Nanobody variants against a Chitinophagaceae four helix bundle protein

The target is a four helix bundle protein from Chitinophagaceae, and the sequence shown may be one domain of it. The site is almost entirely helical, with several leucines set among charged and polar side chains.

Target sequence: MVYKLGDLEVYNLAEDYSNLIWEIVEKWDSFAKFGLGRQITDAADSISANIAEGYGRYFLKENINFCFYARGSLLETKSWLRKCVTRNLIEKEKHELLLQQLETIHKKLNGYIKVLKTNLQKQNTTTNKQVN

Starting nanobody (VHH) sequence: DVQLVESGGGLVQPGGSLRLSCAASGFTSSIRLMGWFRQAPGKEREFIGGISVRNGITYYAVSVKGRFTISRDNSKNTLYLQMNSLRPEDTAVYYCAAFGRSSGIPGEILLYWGQGTLVTVSS

Predicted starting complex, target first:
């Protein structure tokens, strides 16, 4: 089966999430928008950007490493979301919905990483069998 | 803007089942996410689960894992909550919520709420 980046579920979820964050932040006043807003926007955009970067790499090990970077950006986004609540930029229920979307992306990203690691192990096993 | 109306609440025995509906109307093409919250007397509103409108992926709070199912019909204007194996601690007012864009230019992403439907789980 031939997969395009646009068919990768975790990528599409991360893209949708980052666009939702953008739409929320774009209405904040300048102090919030270019302070905390810039930080959370950058972190959220980096989730999908790192997934895309890894997807474009020839070696599975490189892809996995970029997925780890994506997971790091995901956790950073969670941290910024908490500050959004503390600083009264996002109401508690809105934060809960946004956090649960991130938790879903986190689970899907871990699943994707697991598939990549399994495929890498299969490559290593096949290569070892061919070496004689 | 988006209007949400819940229905299907009522009295049910422990261990029973109940299906809630949430009819969305108005600017429904703007909806990004829908979900269910509940509020028991004297407690803060608690997230139950939600669905991403674009991709149909559902997600659930740990407290209801395996017992509640969220679905949306093909019309994409009605959200459902199927509640099974109900317990007295599930007694609450259940709210439908939607993340959608308001009708302004550019519109603001807002969280819209229904008025709630009461679920009572009691012998």
């Amino acid at each position: 089966m031939v997969y395009k980046l646009g068919d990768l579920e975790v990528y599409n979820l991360a893209e949708d999430y980052s666009n939702l964050i953008w739409e929320i932040v774009e209405k904040w006043d300048s102090f919030a928008k270019f302070g905390l807003g810039r930080q959370i926007t950058d972190a959220a955009d980096s989730i999908s950007a790192n997934i895309a970067e890894g997807y474009g790499r020839y070696f599975l090990k490189e892809n996995i490493n970029f997925c780890f970077y994506a997971r790091g950006s995901l956790l950073e986004t969670k941290s910024w979301l908490r500050k959004c609540v503390t600083r009264n930029l996002i109401e508690k229920e809105k934060h809960e919905l946004l956090l649960q979307q991130l938790e879903t992306i986190h689970k899907k990203l871990n699943g994707y990483i697991k598939v990549l690691k399994t495929n890498l192990q299969k490559q290593n096993t096949t290569t070892n069998k061919q070496v004689n | 803007d988006v209007q949400l109306v819940e229905s299907g609440g009522g009295l049910v025995q422990p261990g029973g089942s109940l299906r809630l509906s949430c009819a969305a109307s108005g600017f429904t093409s703007s909806i990004r996410l829908m979900g269910w919250f509940r509020q028991a007397p004297g407690k803060e509103r608690e997230f139950i689960g939600g669905i991403s409108v674009r991709n149909g992926i559902t997600y659930y709070a740990v407290s209801v894992k395996g017992r509640f199912t969220i679905s949306r019909d093909n019309s994409k204007n009605t959200l459902y909550l199927q509640m099974n194996s109900l317990r007295p601690e599930d007694t609450a007012v259940y709210y439908c919520a939607a993340f959608g864009r308001s009708s302004g230019i550019p519109g603001e992403i807002l969280l819209y709420w229904g008025q709630g439907t009461l679920v009572t789980v009691s012998s």

All structures and binding changes here are computed rather than measured. Residues are numbered sequentially along each chain, not by an antibody scheme. Each design is made from, and compared with, the best one so far, called the template.

Binder Leu33, in CDR1, rests against target Gln101. If L33S is applied, binding is predicted to go down. The variant cannot be placed reliably on the target, so its contacts are unknown. Serine is probably too small and polar to replace the leucine's packing.

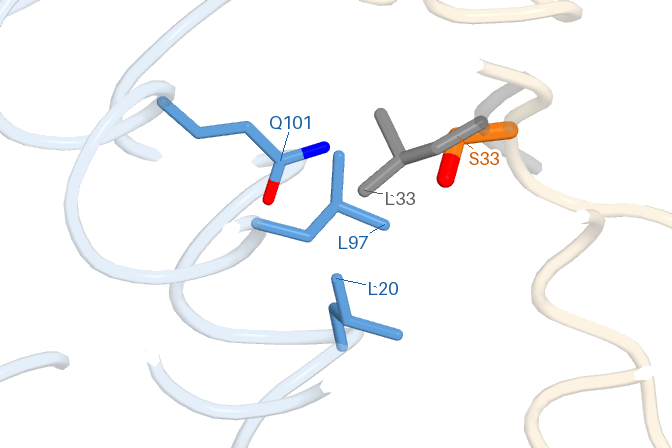
L33S near target Leu20, Leu97 and Gln101, with the old side chain gray, the new one orange and target residues blue. Dashes in these pictures mark polar contacts in a single prediction; only those that persist from model to model count as bonds in the text.

Here R101L is examined, at a CDR3 arginine that forms salt bridges with target Glu23 and Glu26. Predicted binding is diminished by it. No dependable bound structure emerges, but leucine cannot pair with either glutamate, which is the likely cost.

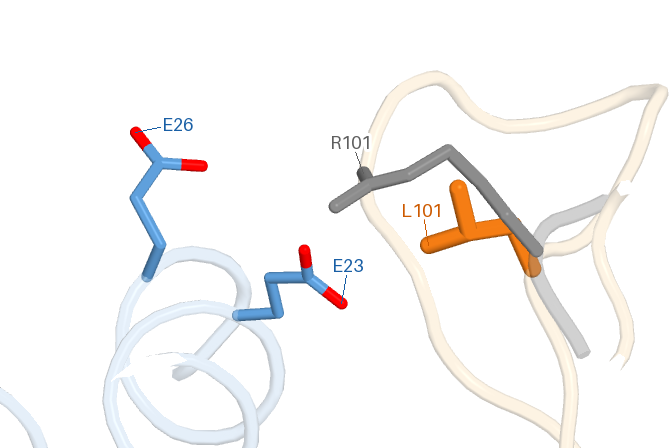
R101L near target Glu23 and Glu26.

Binder Asn55, in CDR2, only grazes target Leu13 and Asp16. Should N55Y be made, recognition of the target is expected to improve. The tyrosine lies against target Asn12, Leu13 and Asp16, apparently covering surface that asparagine hardly reaches. Elsewhere, binder Arg32 gains a hydrogen bond to the backbone of target Asp16, while the CDR3 backbone loses its bonds to target Lys27 and Lys94. This design becomes the template.

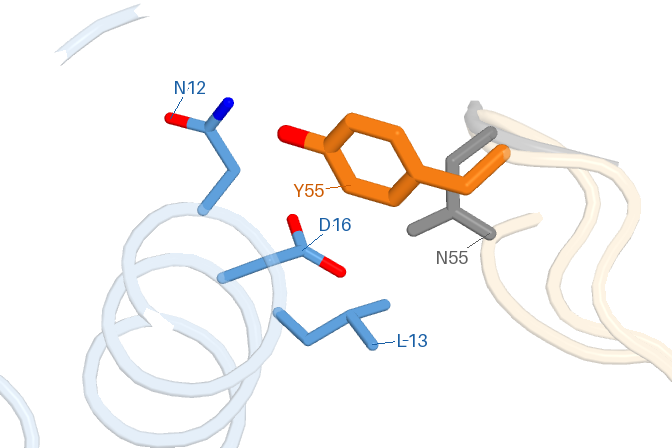
N55Y near target Asn12, Leu13 and Asp16.

Binder Leu111, in CDR3, contacts target Glu93, Lys94 and Leu97. With L111N, the modelled hold on the target loosens sharply. The variant has no trustworthy placement. Lost nonpolar packing may contribute, though there are no new contacts to confirm this.

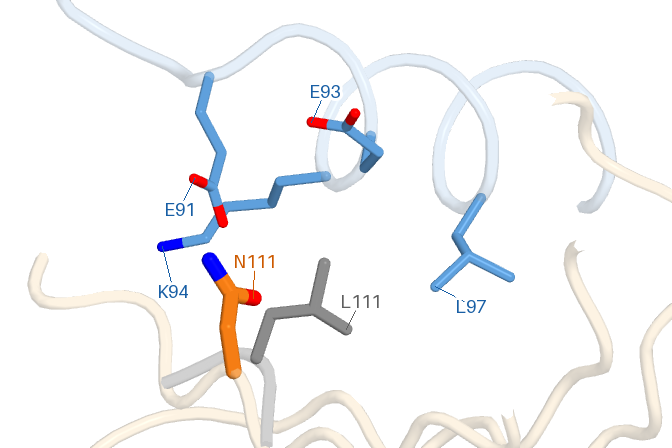
L111N laid onto the template's pose, near target Glu91, Glu93, Lys94 and Leu97.

Binder Ile109, also in CDR3, sits against target Glu23 and Ile24. In terms of predicted binding, I109D makes the design far inferior to the template. Its bound arrangement is uncertain. A carboxylate is plausibly costly between an acidic neighbour and a nonpolar one.

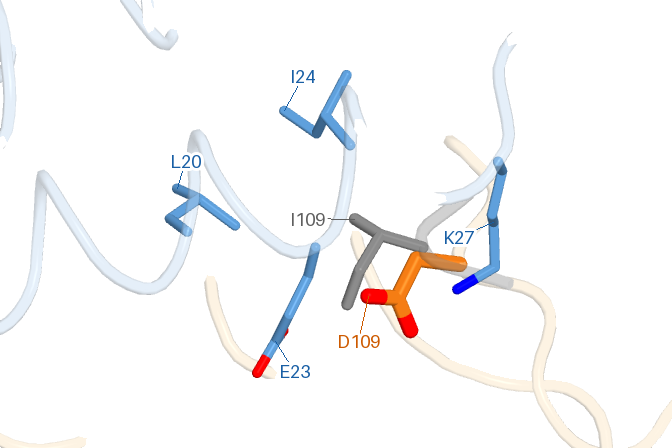
I109D near target Leu20, Glu23, Ile24 and Lys27.

Binder Tyr59, in CDR2, leans on target Gln100. Computed affinity after Y59F stands above that of the template. Phenylalanine keeps that contact, which suggests that the hydroxyl is dispensable and may cost something to desolvate. The backbone of binder Pro106 regains its hydrogen bond to target Lys27, while binder Arg32 loses its bond to the target backbone. Y59F joins N55Y in the template.

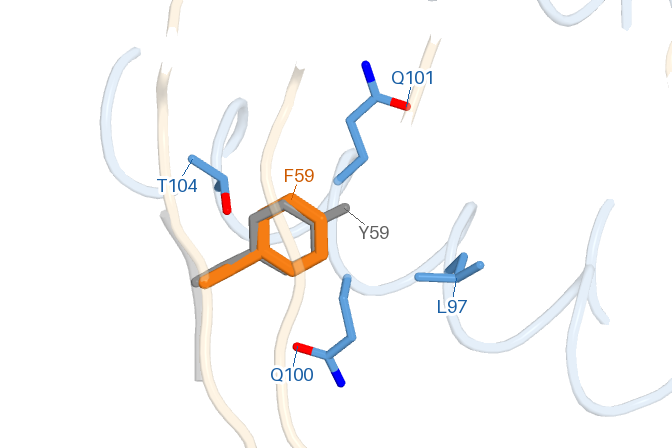
Y59F near target Leu97, Gln100, Gln101 and Thr104.

The new binder Phe59 touches target Gln100. If F59L is applied, predicted binding goes down. Leucine meets target Gln100, Glu103 and Lys107, and binder Phe37 picks up target Glu96, so the contacts do not explain the drop. A flat ring may simply fit this surface better.

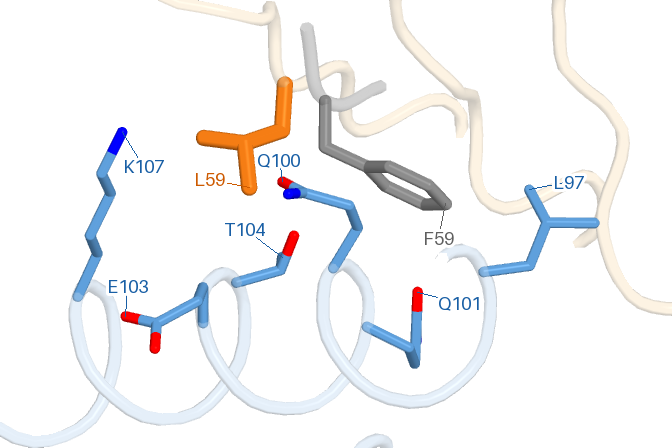
F59L near target Gln100, Glu103 and Lys107.

Here I109R is examined, replacing a binder isoleucine that in the current template touches target Leu20 and Ile24. Modelled binding is greatly diminished by it, and the complex cannot be predicted with confidence. Taken with I109D, this suggests that the partly nonpolar patch tolerates neither sign of charge.

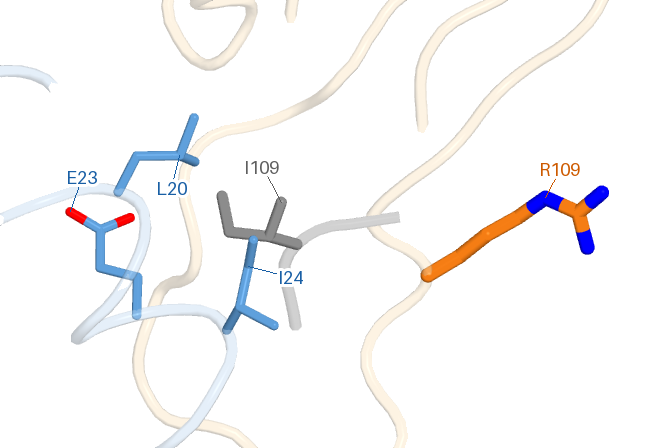
I109R laid onto the template's pose, near target Leu20, Glu23 and Ile24.

Binder Ile57, in CDR2, lies against target Leu13. Should I57V be made, recognition is predicted to improve. Valine keeps that contact, and binder Arg32 gains a salt bridge with target Asp16 and a hydrogen bond to its backbone. The smaller side chain may let the neighbouring loops settle more favorably. I57V is carried forward.

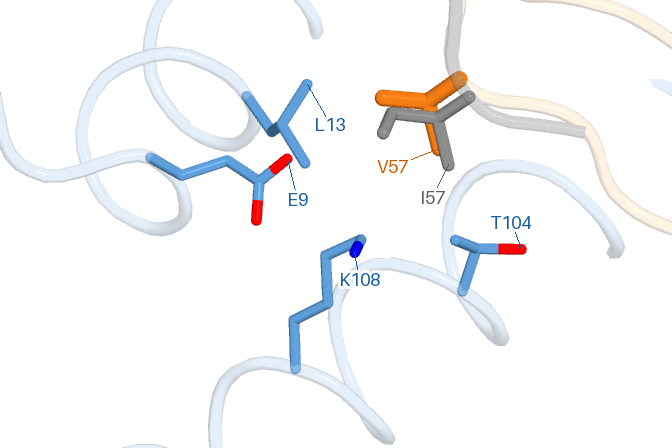
I57V near target Glu9, Leu13, Thr104 and Lys108.

Binder Tyr55 covers target Asn12, Leu13 and Asp16. With Y55E, the computed hold on the target loosens. Glutamate still reaches Leu13 but brings its charge close to target Glu9 and Asp16, and binder Arg32 loses its contacts with target Asp16 and Leu20. Repulsion and the missing ring probably both count.

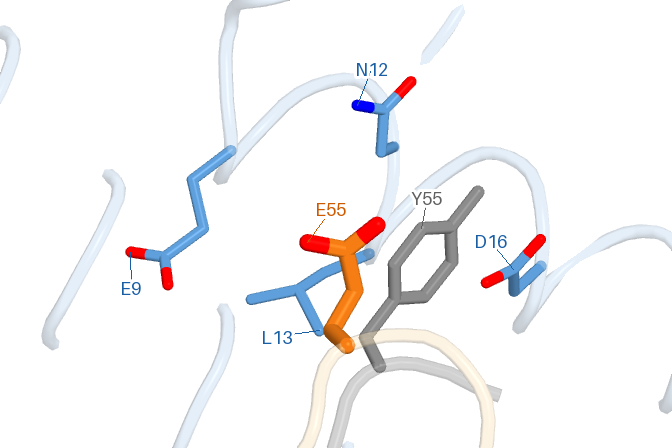
Y55E near target Glu9, Asn12, Leu13 and Asp16.

Binder Phe99, in CDR3, presses against target Lys94, Leu97 and Leu98. In terms of expected binding, F99L makes the design superior to the template. Leucine touches target Leu20 and Lys94, and binder Leu111 now reaches target Glu91. A smaller hydrophobic side chain may fit more easily among the target's leucines. F99L enters the template.

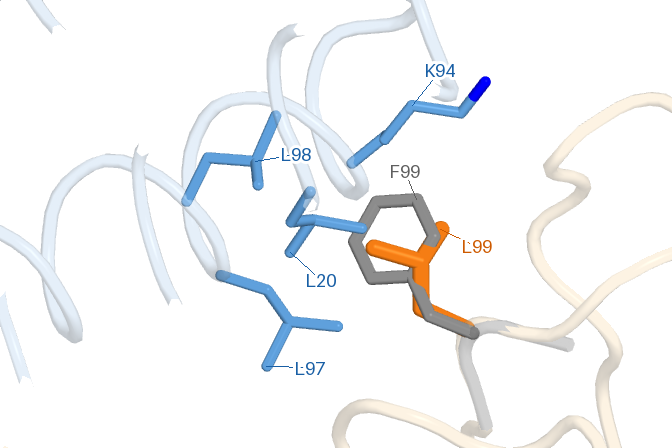
F99L near target Leu20, Lys94, Leu97 and Leu98.

Binder Leu111 now lies along target Glu91, Glu93 and Lys94. Predicted affinity after L111T stands about level with that of the template. Threonine hydrogen bonds to Glu91, while binder Leu99 trades target Leu20 for Leu97 and Leu98. These gains may offset the lost packing, though why asparagine fares so much worse, on an earlier template, is unclear. The template keeps leucine.

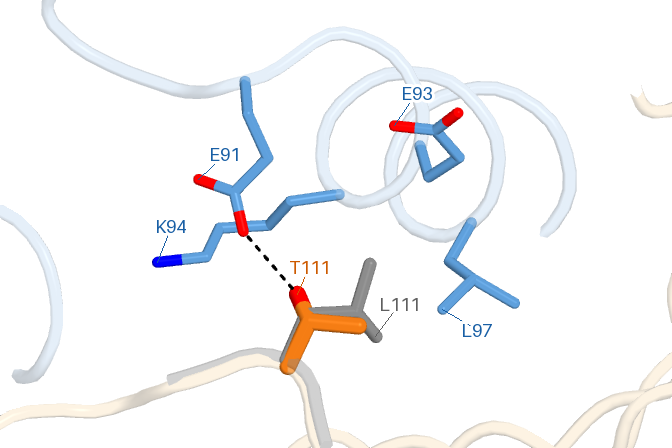
L111T near target Glu91, Glu93, Lys94 and Leu97.

In this template, binder Leu33 nestles among target Leu20, Leu97 and Gln101. If L33D is applied, binding is expected to fall steeply. Aspartate touches and hydrogen bonds to Gln101 but leaves both leucines. Binder Arg32 also loses target Leu20, and binder Leu111 loses target Glu91. As with serine, a polar group seems a poor substitute here, and partly burying a charge likely adds to the cost.

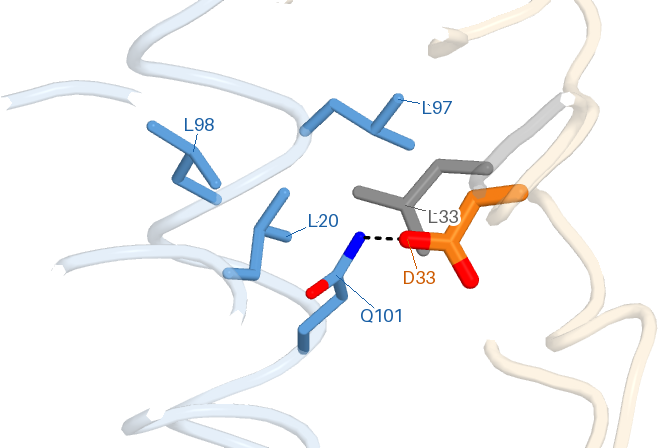
L33D near target Leu20, Leu97, Leu98 and Gln101.

Here L111K is examined, at the binder leucine that contacts target Glu91, Glu93 and Lys94. Computed binding is diminished by it. Lysine forms salt bridges with both glutamates but no longer touches Lys94. Binder Arg54 loses its salt bridge with target Asp16, and binder Leu99 changes partners as it does with L111T. The new ion pairs perhaps repay too little of these losses and of the cost of desolvating lysine.

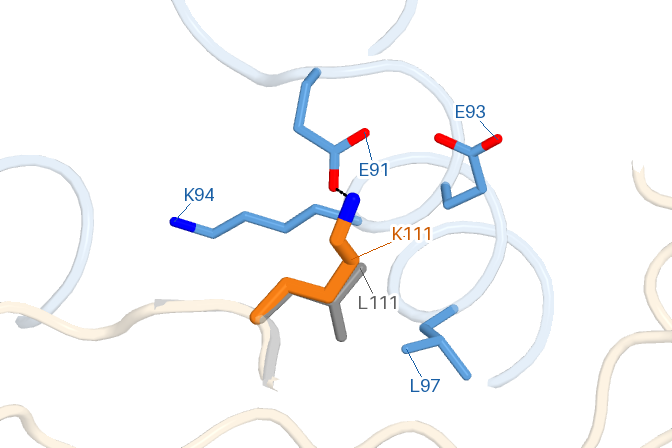
L111K near target Glu91, Glu93, Lys94 and Leu97.

Binder Ile109 rests on target Glu23 and Ile24, and its backbone hydrogen bonds to target Lys94. Should I109Q be made, modelled recognition continues essentially unaltered. Glutamine keeps these contacts and adds a hydrogen bond to Glu23. Being neutral, it probably avoids the penalty paid by aspartate and arginine. Isoleucine stays in the template.

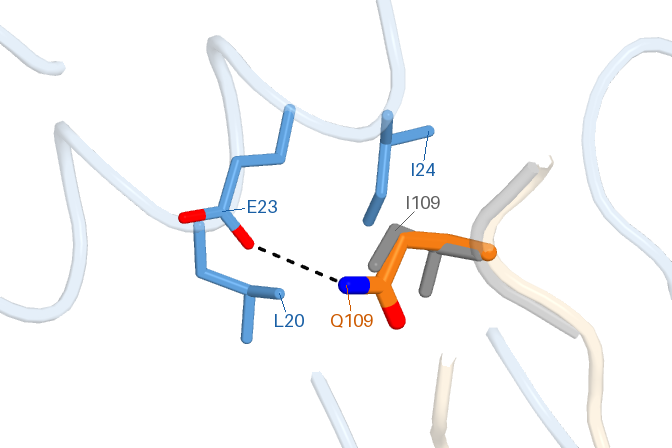
I109Q near target Leu20, Glu23 and Ile24.

The best design overall carries the mutations N55Y+I57V+Y59F+F99L. It is predicted to bind far better than the starting nanobody, and its interface is modelled with confidence.

Final sequence: DVQLVESGGGLVQPGGSLRLSCAASGFTSSIRLMGWFRQAPGKEREFIGGISVRYGVTFYAVSVKGRFTISRDNSKNTLYLQMNSLRPEDTAVYYCAALGRSSGIPGEILLYWGQGTLVTVSS

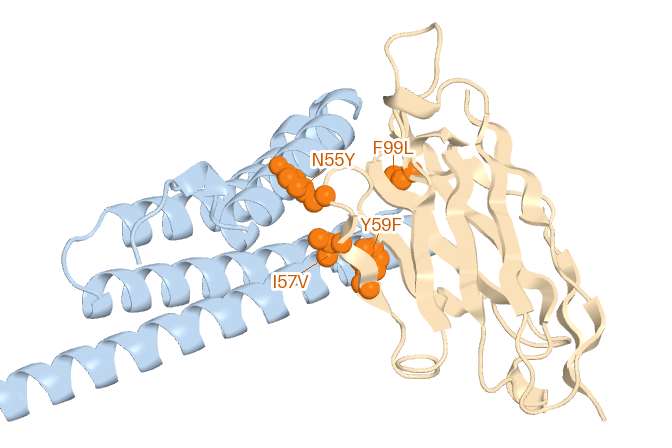
The final complex, with the target pale blue, the binder pale orange and the side chains of N55Y+I57V+Y59F+F99L as orange spheres.

For this target, the predictions favor well-fitted hydrophobic side chains over its leucines. Binder Leu33 and Leu99 serve the area around target Leu20 and Leu97, and binder Val57 covers target Leu13. At positions 57 and 99, the smaller of the residues tried does better. CDR2 also benefits from aromatic rings, with Tyr55 over target Asn12, Leu13 and Asp16, and Phe59 against target Gln100 and Gln101. Binder framework residues Phe37, Phe47 and Trp113 add packing and Glu44 pairs with target Lys92, although none of these is varied.

Binder Arg32, Arg54 and Arg101 supply positive charge to the acidic stretch of target Asp16, Glu23 and Glu26, with only Arg101 tested directly. Binder position 109 accepts uncharged isoleucine or glutamine, and position 111 accepts leucine or threonine. In the binder, the predictions argue against serine or aspartate at 33, glutamate at 55, leucine at 59 or 101, either charge at 109, and asparagine or lysine at 111. A new hydrogen bond or salt bridge is not by itself a sign of better predicted binding, particularly where it displaces nonpolar packing.